# Side-chain variation in a minibinder against an archaeal putative Fe-S-cluster oxidoreductase

The surface that the binder covers on this archaeal putative Fe-S-cluster oxidoreductase spans strands, helices and loops, and mixes hydrophobic side chains with polar and charged ones. The binder is a helical miniprotein of 85 residues.

Target sequence: MKNCCLDTHCNRCCTKTNMVLTYQDVQTIEKLGYNTDFFVADLNNWFQLKNTKGRCVFHNGTICVIYDHRPEGCRLYPVVFQKDDGKAILDNDCPQRHCFIITKEKSQQLLILIKTLENERAERKQKKKTKNQKKASQINHST

Starting binder sequence: NINMSNFQNAIDTAASIMEKRGEKIEDPEDEKLFEEVKELRDEEKVSDKEIEKYVKQYPDKVKKLAAELLKIIDKFEDKYIPQPN

The predicted pose of the binder on its target:
Amino acid sequence: MKNCCLDTHCNRCCTKTNMVLTYQDVQTIEKLGYNTDFFVADLNNWFQLKNTKGRCVFHNGTICVIYDHRPEGCRLYPVVFQKDDGKAILDNDCPQRHCFIITKEKSQQLLILIKTLENERAERKQKKKTKNQKKASQINHST
Amino acid sequence: NINMSNFQNAIDTAASIMEKRGEKIEDPEDEKLFEEVKELRDEEKVSDKEIEKYVKQYPDKVKKLAAELLKIIDKFEDKYIPQPN
């Protein structure tokens, strides 16, 4: 039996995933022809991949049907950020985590991803506040 | 308002957190609806659309439960994706 996720057909990261998406991730998947409502859940202003019947909507039981276009978080998995310690770790839920090491490059990619996700979430949160507080005309104001 | 697809995914996320962290839903009416929807989501023969149709009959109960689920999620954000403070 092989020990790496792809070599062992491991799909743990796609089982009840909580993977958050950047705008770029969403746009990449939309360009494949998917409607946003099919794959994005908005939970507390995080855009998360949706699940159905216990797995990611893009996992068909055998493979991820968008593998070559995976969200950046999926590309970095099992390297994840531990909030309490402020550092990159290997996710304890990945049974194949022993096949991976945390490189400096992956840690840097993860930190950039986190900052992007935080900034995009903050913008969504602020837009919702502004909409609620004002009925100002906003036609084409974002040009 | 949370849409019905987001509501169903919030059930999954909150269930995972509750199992791992020992968190509970305190209100018995909220717990009853939560368990019912969780069971339906695990039922292979019940589509997500059928679940949506069912829960739309109880919009006030769904709104109340959704708010509780989002509190659980916010309190115990977990490990797949780092969350800022």

All structures and binding outcomes here come from computation, not from measurement.

In the starting complex, binder helix 1 lies against target Ala41, Asp42, Lys50 and Asn51. The end of helix 2 and the following loop form backbone hydrogen bonds to target Lys53, while helix 4 and the C-terminal tail reach target Asn18, Met19, Trp46 and Ile114. Each design is made from and compared with the baseline, the best sequence up to that point.

## 1. L40H/K79R/Q83M

L40H/K79R/Q83M is predicted to bind much more weakly than the starting design, which remains the baseline. Binder Leu40, in helix 2, originally hydrogen-bonds to target Lys53 through its backbone, whereas binder Lys79 and Gln83 make little or no contact. The variant cannot be placed reliably on the target, and no single substitution can be blamed.

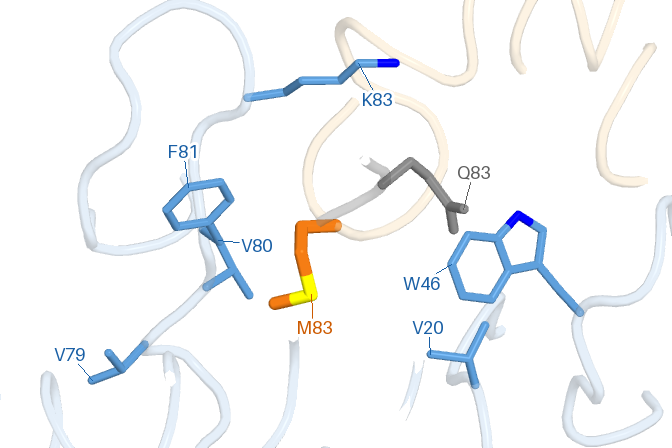
Q83M, with the variant overlaid on the baseline pose, showing the old side chain in gray, the new one in orange and target residues including Val20, Trp46 and Lys83 in blue. The close-ups each come from a single predicted structure, whose polar contacts are dashed; the text goes by what most predictions agree on, which may be fewer bonds.

## 2. D74H

D74H is computed to be strongly unfavorable and is not kept. Binder Asp74, in helix 4, only grazes target Asn44, and the histidine variant yields no dependable complex. Losing a negative charge near target Arg121 might matter, but the starting contacts do not explain so large an effect.

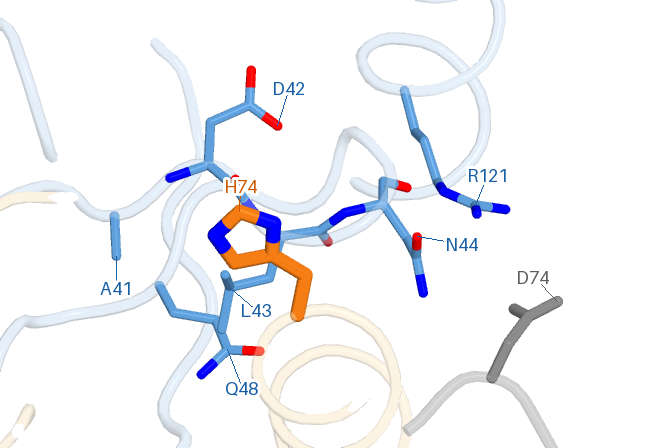
D74H, with the variant overlaid on the baseline pose, near target Leu43, Asn44 and Arg121.

## 3. Q83F

Q83F is predicted to be neutral, so the baseline stands. In the binder's tail, the glutamine lightly contacts target Val20 and Lys83, whereas the phenylalanine rests against target Asn18. Binder Asp78 also gains a salt bridge to target Lys83, and binder Ile81 a backbone hydrogen bond to target Phe81. The tail seems to accommodate the ring by rearranging, without net benefit.

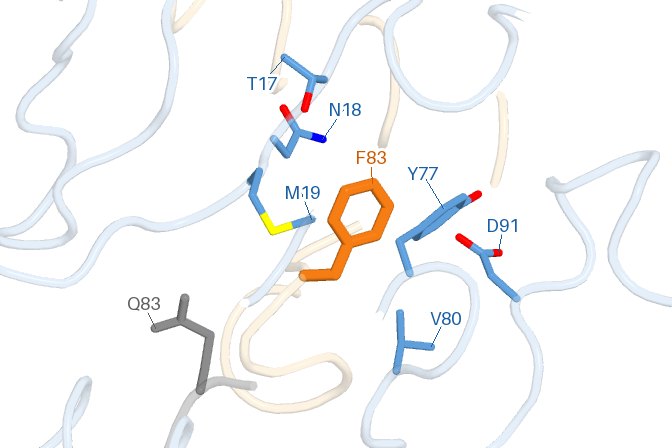
Q83F, with the old binder overlaid on the new pose, near target Asn18, Met19 and Tyr77.

## 4. P84E

P84E leaves predicted binding about the same and is not carried forward. Binder Pro84 lies against target Trp46 and Glu118 and hydrogen-bonds through its backbone to target Lys83. The glutamate instead sits near the like-charged target Asp91. A new hydrogen bond from binder Thr13 to target Gln48 may offset this apparently poor exchange, or the end of the tail may simply contribute little.

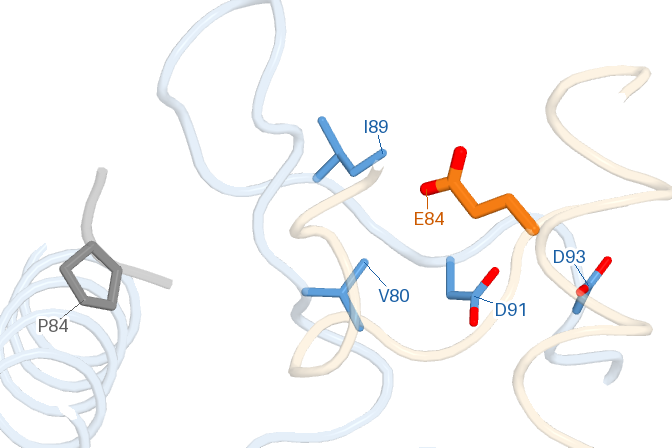
P84E, with the old binder overlaid on the new pose, near target Val80, Ile89, Asp91 and Asp93.

## 5. N6F/R41H

N6F/R41H greatly underperforms the baseline in silico and is set aside. Binder Asn6, in helix 1, hydrogen-bonds to the backbone of target Asp42, and binder Arg41, in helix 2, to that of target Asn51. A phenyl ring cannot form the first bond, and histidine may be too short for the second. Both explanations are tentative because the variant's placement is uncertain.

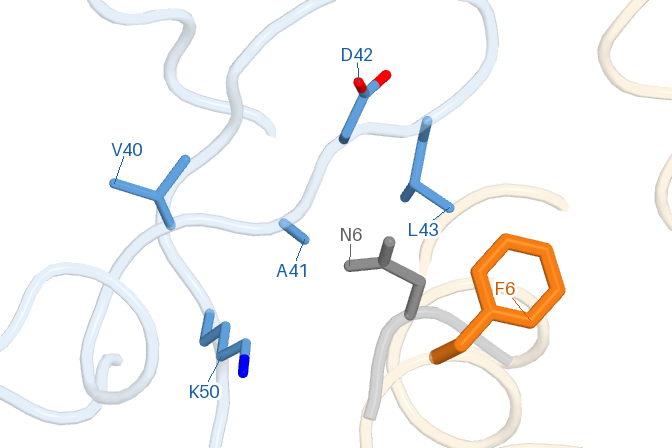
N6F beside target Ala41, Asp42, Leu43 and Lys50.

## 6. N9Q

N9Q is predicted to bind much more tightly and becomes the baseline. Binder Asn9, in helix 1, lies against target Lys50 and hydrogen-bonds to the backbone of target Asn51. Glutamine preserves both interactions and also reaches target Ala41, which binder Asn6 gives up. In the tail, binder Pro82 shifts from target Ile114 to Met19.

The gain belongs to this substitution alone. The extra methylene plausibly lets the side chain cover more nonpolar surface while its amide still meets the same backbone partner.

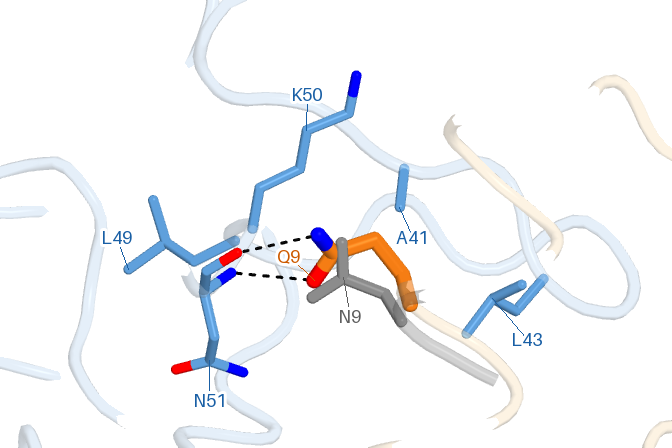
N9Q among target Ala41, Leu43, Leu49, Lys50 and Asn51.

## 7. Q83A

Q83A performs about as well as the N9Q baseline in silico and is not adopted. Binder Gln83 now rests on target Asn18, while alanine only skims target Asn18 and Met19. That the side chain can be shortened so far suggests that its contact adds little in this background.

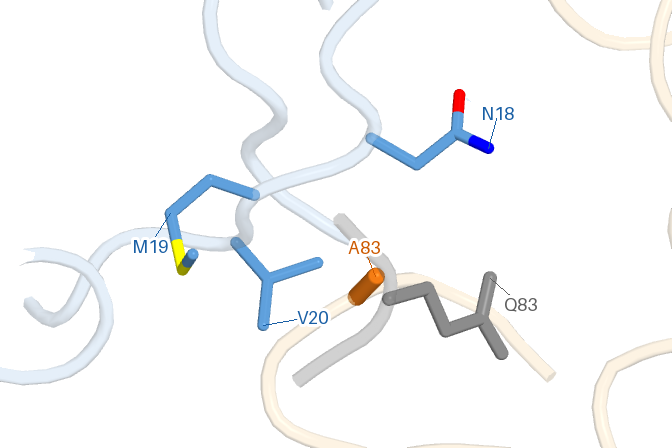
Q83A next to target Asn18, Met19 and Val20.

## 8. A10F/D78M/N85Q

A10F/D78M/N85Q is predicted to be highly deleterious, leaving the baseline unchanged. Before substitution, binder Ala10 sits at the edge of target Leu43, binder Asp78 lies against target Lys83, and the terminal Asn85 makes only marginal contact. No reliable complex is obtained. Crowding by phenylalanine in helix 1 and loss of an acid beside the lysine are possible causes, but neither is isolated.

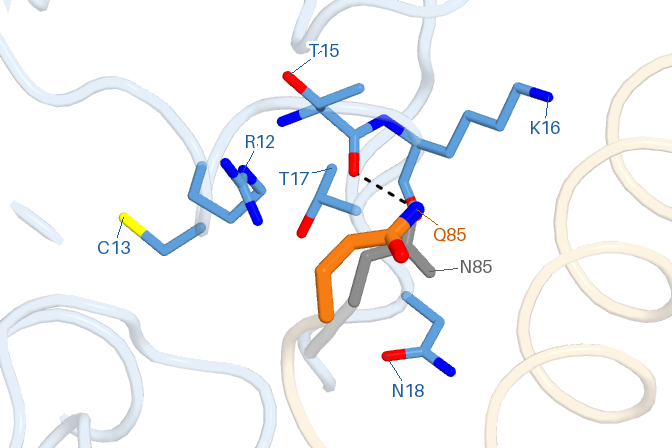
N85Q with target Thr15, Lys16, Thr17 and Asn18.

## 9. E43H/V46S/D48P

E43H/V46S/D48P is predicted to weaken binding severely and is discarded. The backbones of binder loop residues Glu43 and Val46 hydrogen-bond to target Lys53, and binder Asp48, in helix 3, bonds to target Thr52. Proline removes that side-chain acceptor and restricts the backbone, so the substitutions may together distort the region around the lysine. The modelled complex is too uncertain to confirm this.

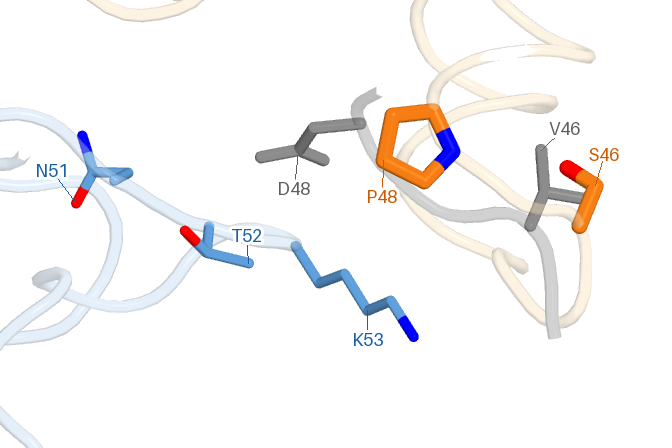
D48P and V46S near target Asn51, Thr52 and Lys53.

## 10. R41D/Q83S

R41D/Q83S is computed to be very unfavorable and is not retained. Binder Asp41 keeps the backbone hydrogen bond to target Lys53 but lacks the arginine's bond to target Asn51. Binder Ser83 has only slight contact with target Asn18, and binder Asp48 releases target Thr52. New interactions, including a salt bridge from binder Asp74 to target Arg121, do not compensate. Since this baseline tolerates alanine at position 83, the short, oppositely charged residue at 41 is the likelier cause.

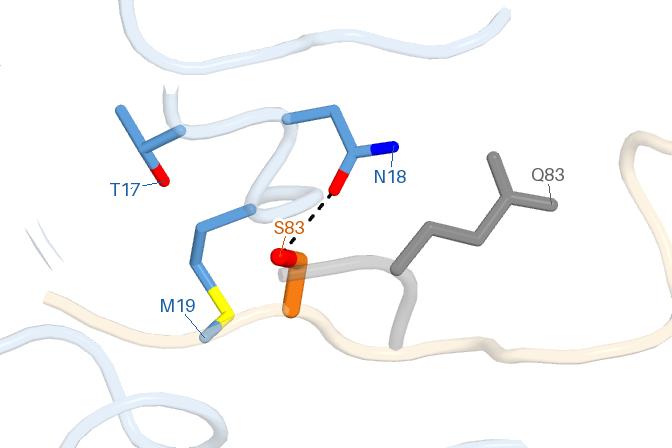
Q83S alongside target Thr17, Asn18 and Met19.

## 11. D12N/R41D

With D12N/R41D, the binder is predicted to bind far more weakly, and the baseline holds. Binder Asp12, in helix 1, is only loosely associated with target Asn51, the partner of binder Arg41. The variant has no well-defined placement. The recurrence of R41D supports a role for the arginine, although that substitution is not tested alone.

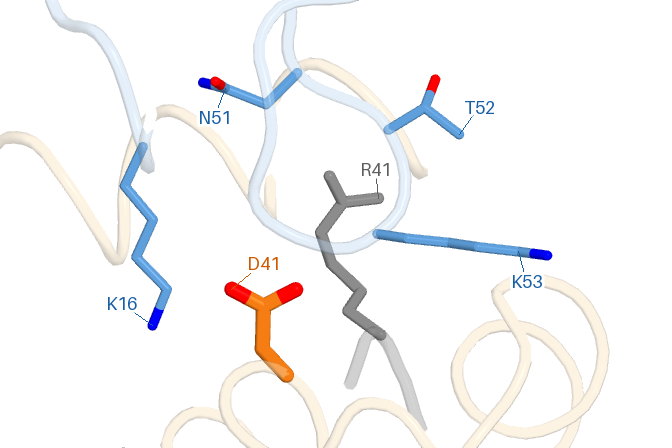
R41D with target Lys16, Asn51, Thr52 and Lys53.

## 12. D48T/Q83M/N85D

D48T/Q83M/N85D underperforms by a wide margin in silico and is dropped. It alters the binder residues that hydrogen-bond to target Thr52 (Asp48) and rest on target Asn18 (Gln83). It also adds an acid at a terminus lying near target Asp91 and Asp93, where repulsion is conceivable. Without a trustworthy structure, these effects cannot be distinguished.

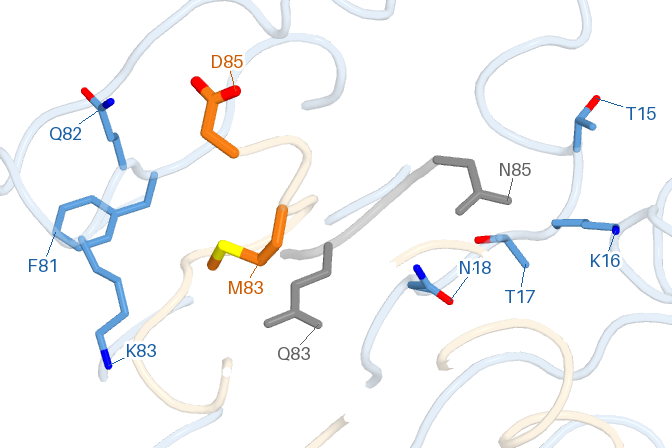
N85D and Q83M, with the variant overlaid on the baseline pose, near target Lys16, Asn18, Phe81 and Lys83.

## 13. I2M/N6D/E77R

I2M/N6D/E77R is predicted to strengthen binding, and all three substitutions join N9Q in the baseline. Binder Met2, like the isoleucine, only brushes target Leu43, and binder Asp6 preserves the asparagine's contacts with target Asp42.

The larger change is in helix 4, where binder Glu77 hydrogen-bonds to target Trp46 and pairs with target Arg121. Arginine instead lies across target Val20 and Trp46 and hydrogen-bonds to target Gln48 and the Asn18 backbone. Its aliphatic stem and hydrogen-bond-donating tip appear to suit this mixed patch, though its contribution is not isolated. Elsewhere, binder Ala10 and Leu70 close onto target Leu43, while the bonds from binder Leu40 and Asp48 to target Lys53 and Thr52 are lost.

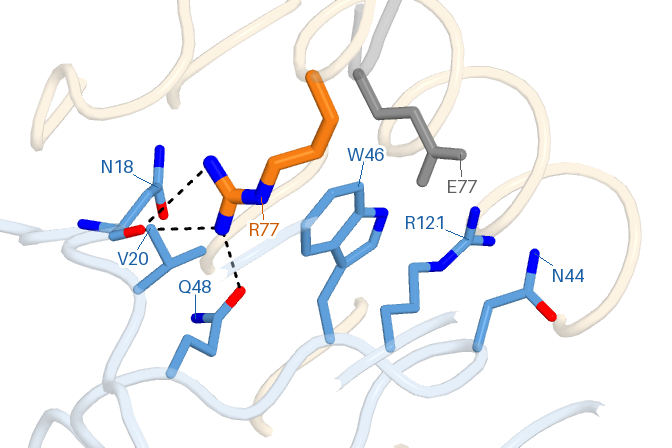
E77R among target Asn18, Val20, Trp46, Gln48 and Arg121.

## 14. D6N/I17Q

D6N/I17Q is predicted to be deleterious and is not kept. The restored binder Asn6 still bonds to the backbone of target Asp42 but fits less closely against it, and binder position 17 remains peripheral to target Asn18. Binder Ala10, Thr13 and Arg77 lose contacts with target Leu43, Asn18 and Val20, respectively. This suggests a shift of helix 1 that either substitution could cause.

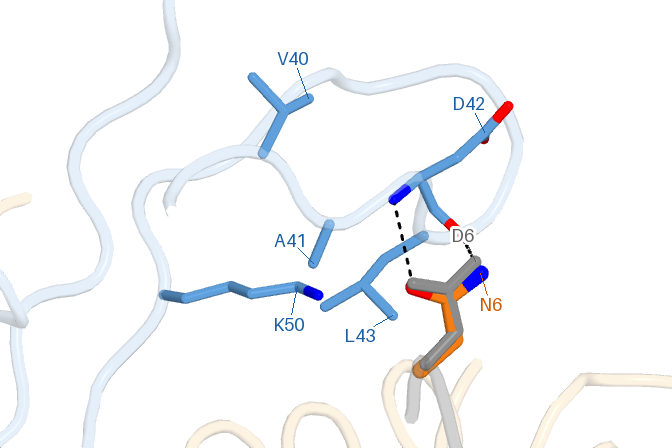
D6N facing target Ala41, Asp42, Leu43 and Lys50.

## 15. D6E/Q83M

D6E/Q83M is predicted to bind much more weakly, so the baseline is unchanged. Binder Glu6 keeps the aspartate's charge but loses the hydrogen bond to target Asp42, perhaps because it is too long. Binder Met83 retains the glutamine's current contact with target Val80 and adds target Asp91. The contacts point toward position 6, but every design containing Q83M fares poorly, so the methionine may share responsibility.

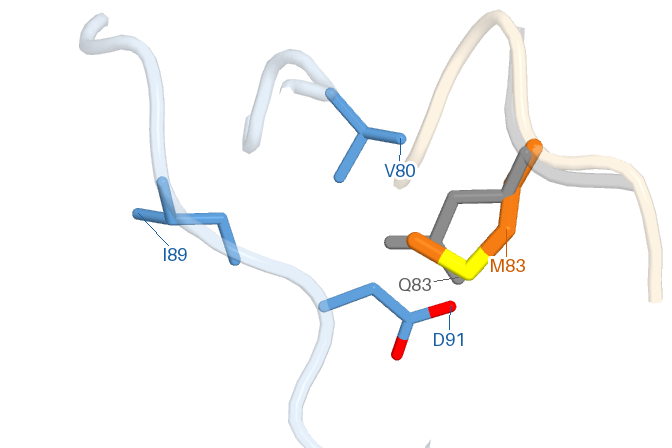
Q83M near target Val80, Ile89 and Asp91.

## 16. Q83V

Q83V is computed to be unfavorable, and glutamine stays. The valine leaves target Val80 and only skirts target Asn18 and Met19, while binder Thr13 loses its hydrogen bond to target Asn18. Contacts gained elsewhere do not make up the difference. A β-branched residue may suit the tail less well than alanine or phenylalanine, but those were tested on earlier baselines, so the background could equally matter.

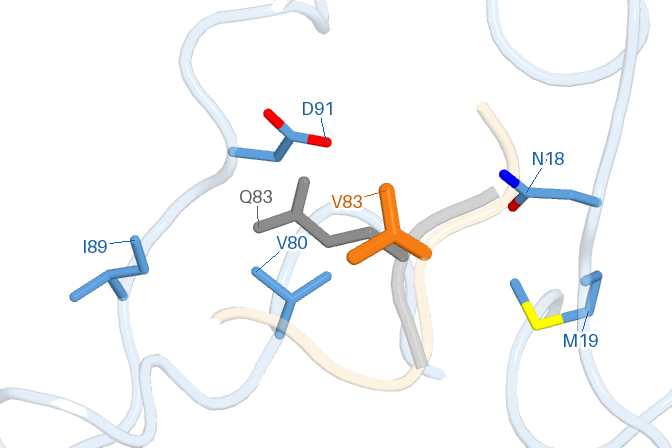
Q83V with target Asn18, Met19, Val80, Ile89 and Asp91.

## 17. E43D/I81L

E43D/I81L outperforms the baseline in silico and replaces it. Binder Glu43 has no persistent contact in the preceding complex, whereas Asp43 forms a backbone hydrogen bond to target Lys53, and binder Leu40 regains its own. In the tail, binder Ile81 contacts target Val20 and Trp46. Leucine sits among target Trp46, Lys83 and Ile114 and pairs its backbone with target Phe81, while binder Tyr80 gains contact with target Ile89.

Both substitutions conserve chemical character, so the benefit probably comes from shape: a shorter acid in the loop, a branch point farther from the backbone in the tail, or both.

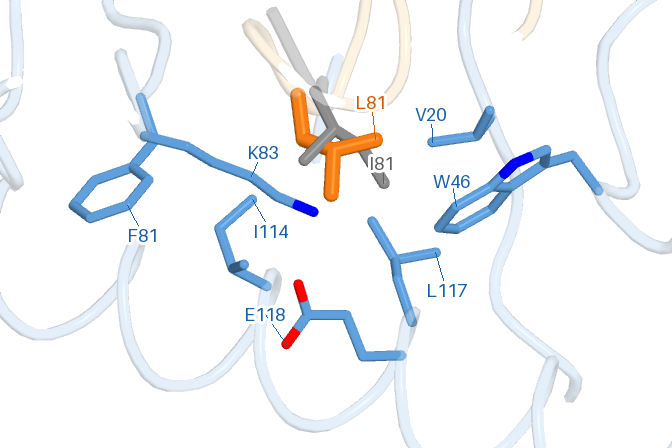
I81L among target Val20, Trp46, Phe81, Lys83 and Ile114.

## The resulting design and its interface

The best design overall carries I2M/N6D/N9Q/E43D/E77R/I81L. It is predicted to bind much more tightly than the start, and its interface is modelled with confidence.

Final binder sequence: NMNMSDFQQAIDTAASIMEKRGEKIEDPEDEKLFEEVKELRDDEKVSDKEIEKYVKQYPDKVKKLAAELLKIIDKFRDKYLPQPN

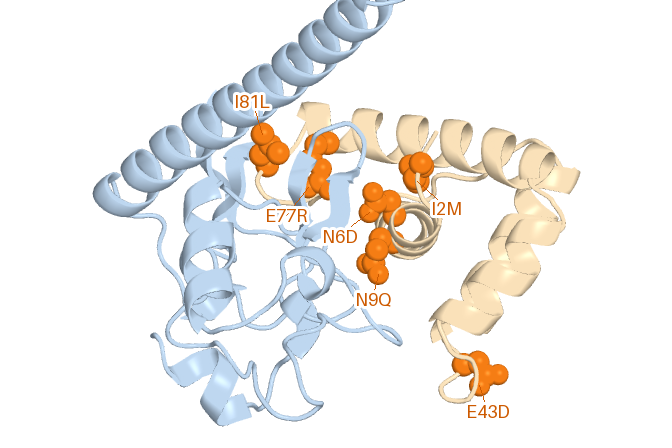
The whole final complex, with the target in pale blue, the binder in pale orange and the side chains that differ from the start as orange spheres.

In binder helix 1, the predictions most clearly favor glutamine at position 9, spanning target Ala41, Lys50 and Asn51. They also favor a short polar residue at 6 that bonds to the target Asp42 backbone, arginine at 77 across target Val20 and Trp46, and leucine at 81 by target Trp46 and Ile114. Around target Asn51 and Lys53, they favor binder Arg41 followed by a loop, with aspartate at 43, that offers its backbone to the lysine. Apart from Gln9, these preferences rest on combined substitutions.

The predictions argue against histidine at binder position 74 and valine at 83, although alanine and phenylalanine at 83 and glutamate at 84 are tolerated where tested. Less directly, they disfavor long or bulky residues at 6, replacement of Arg41 or Asp48, and methionine at 83. Overall, the modelled target favors side chains whose length and branching bring polar groups to its exposed backbone while covering the nonpolar surface beside it.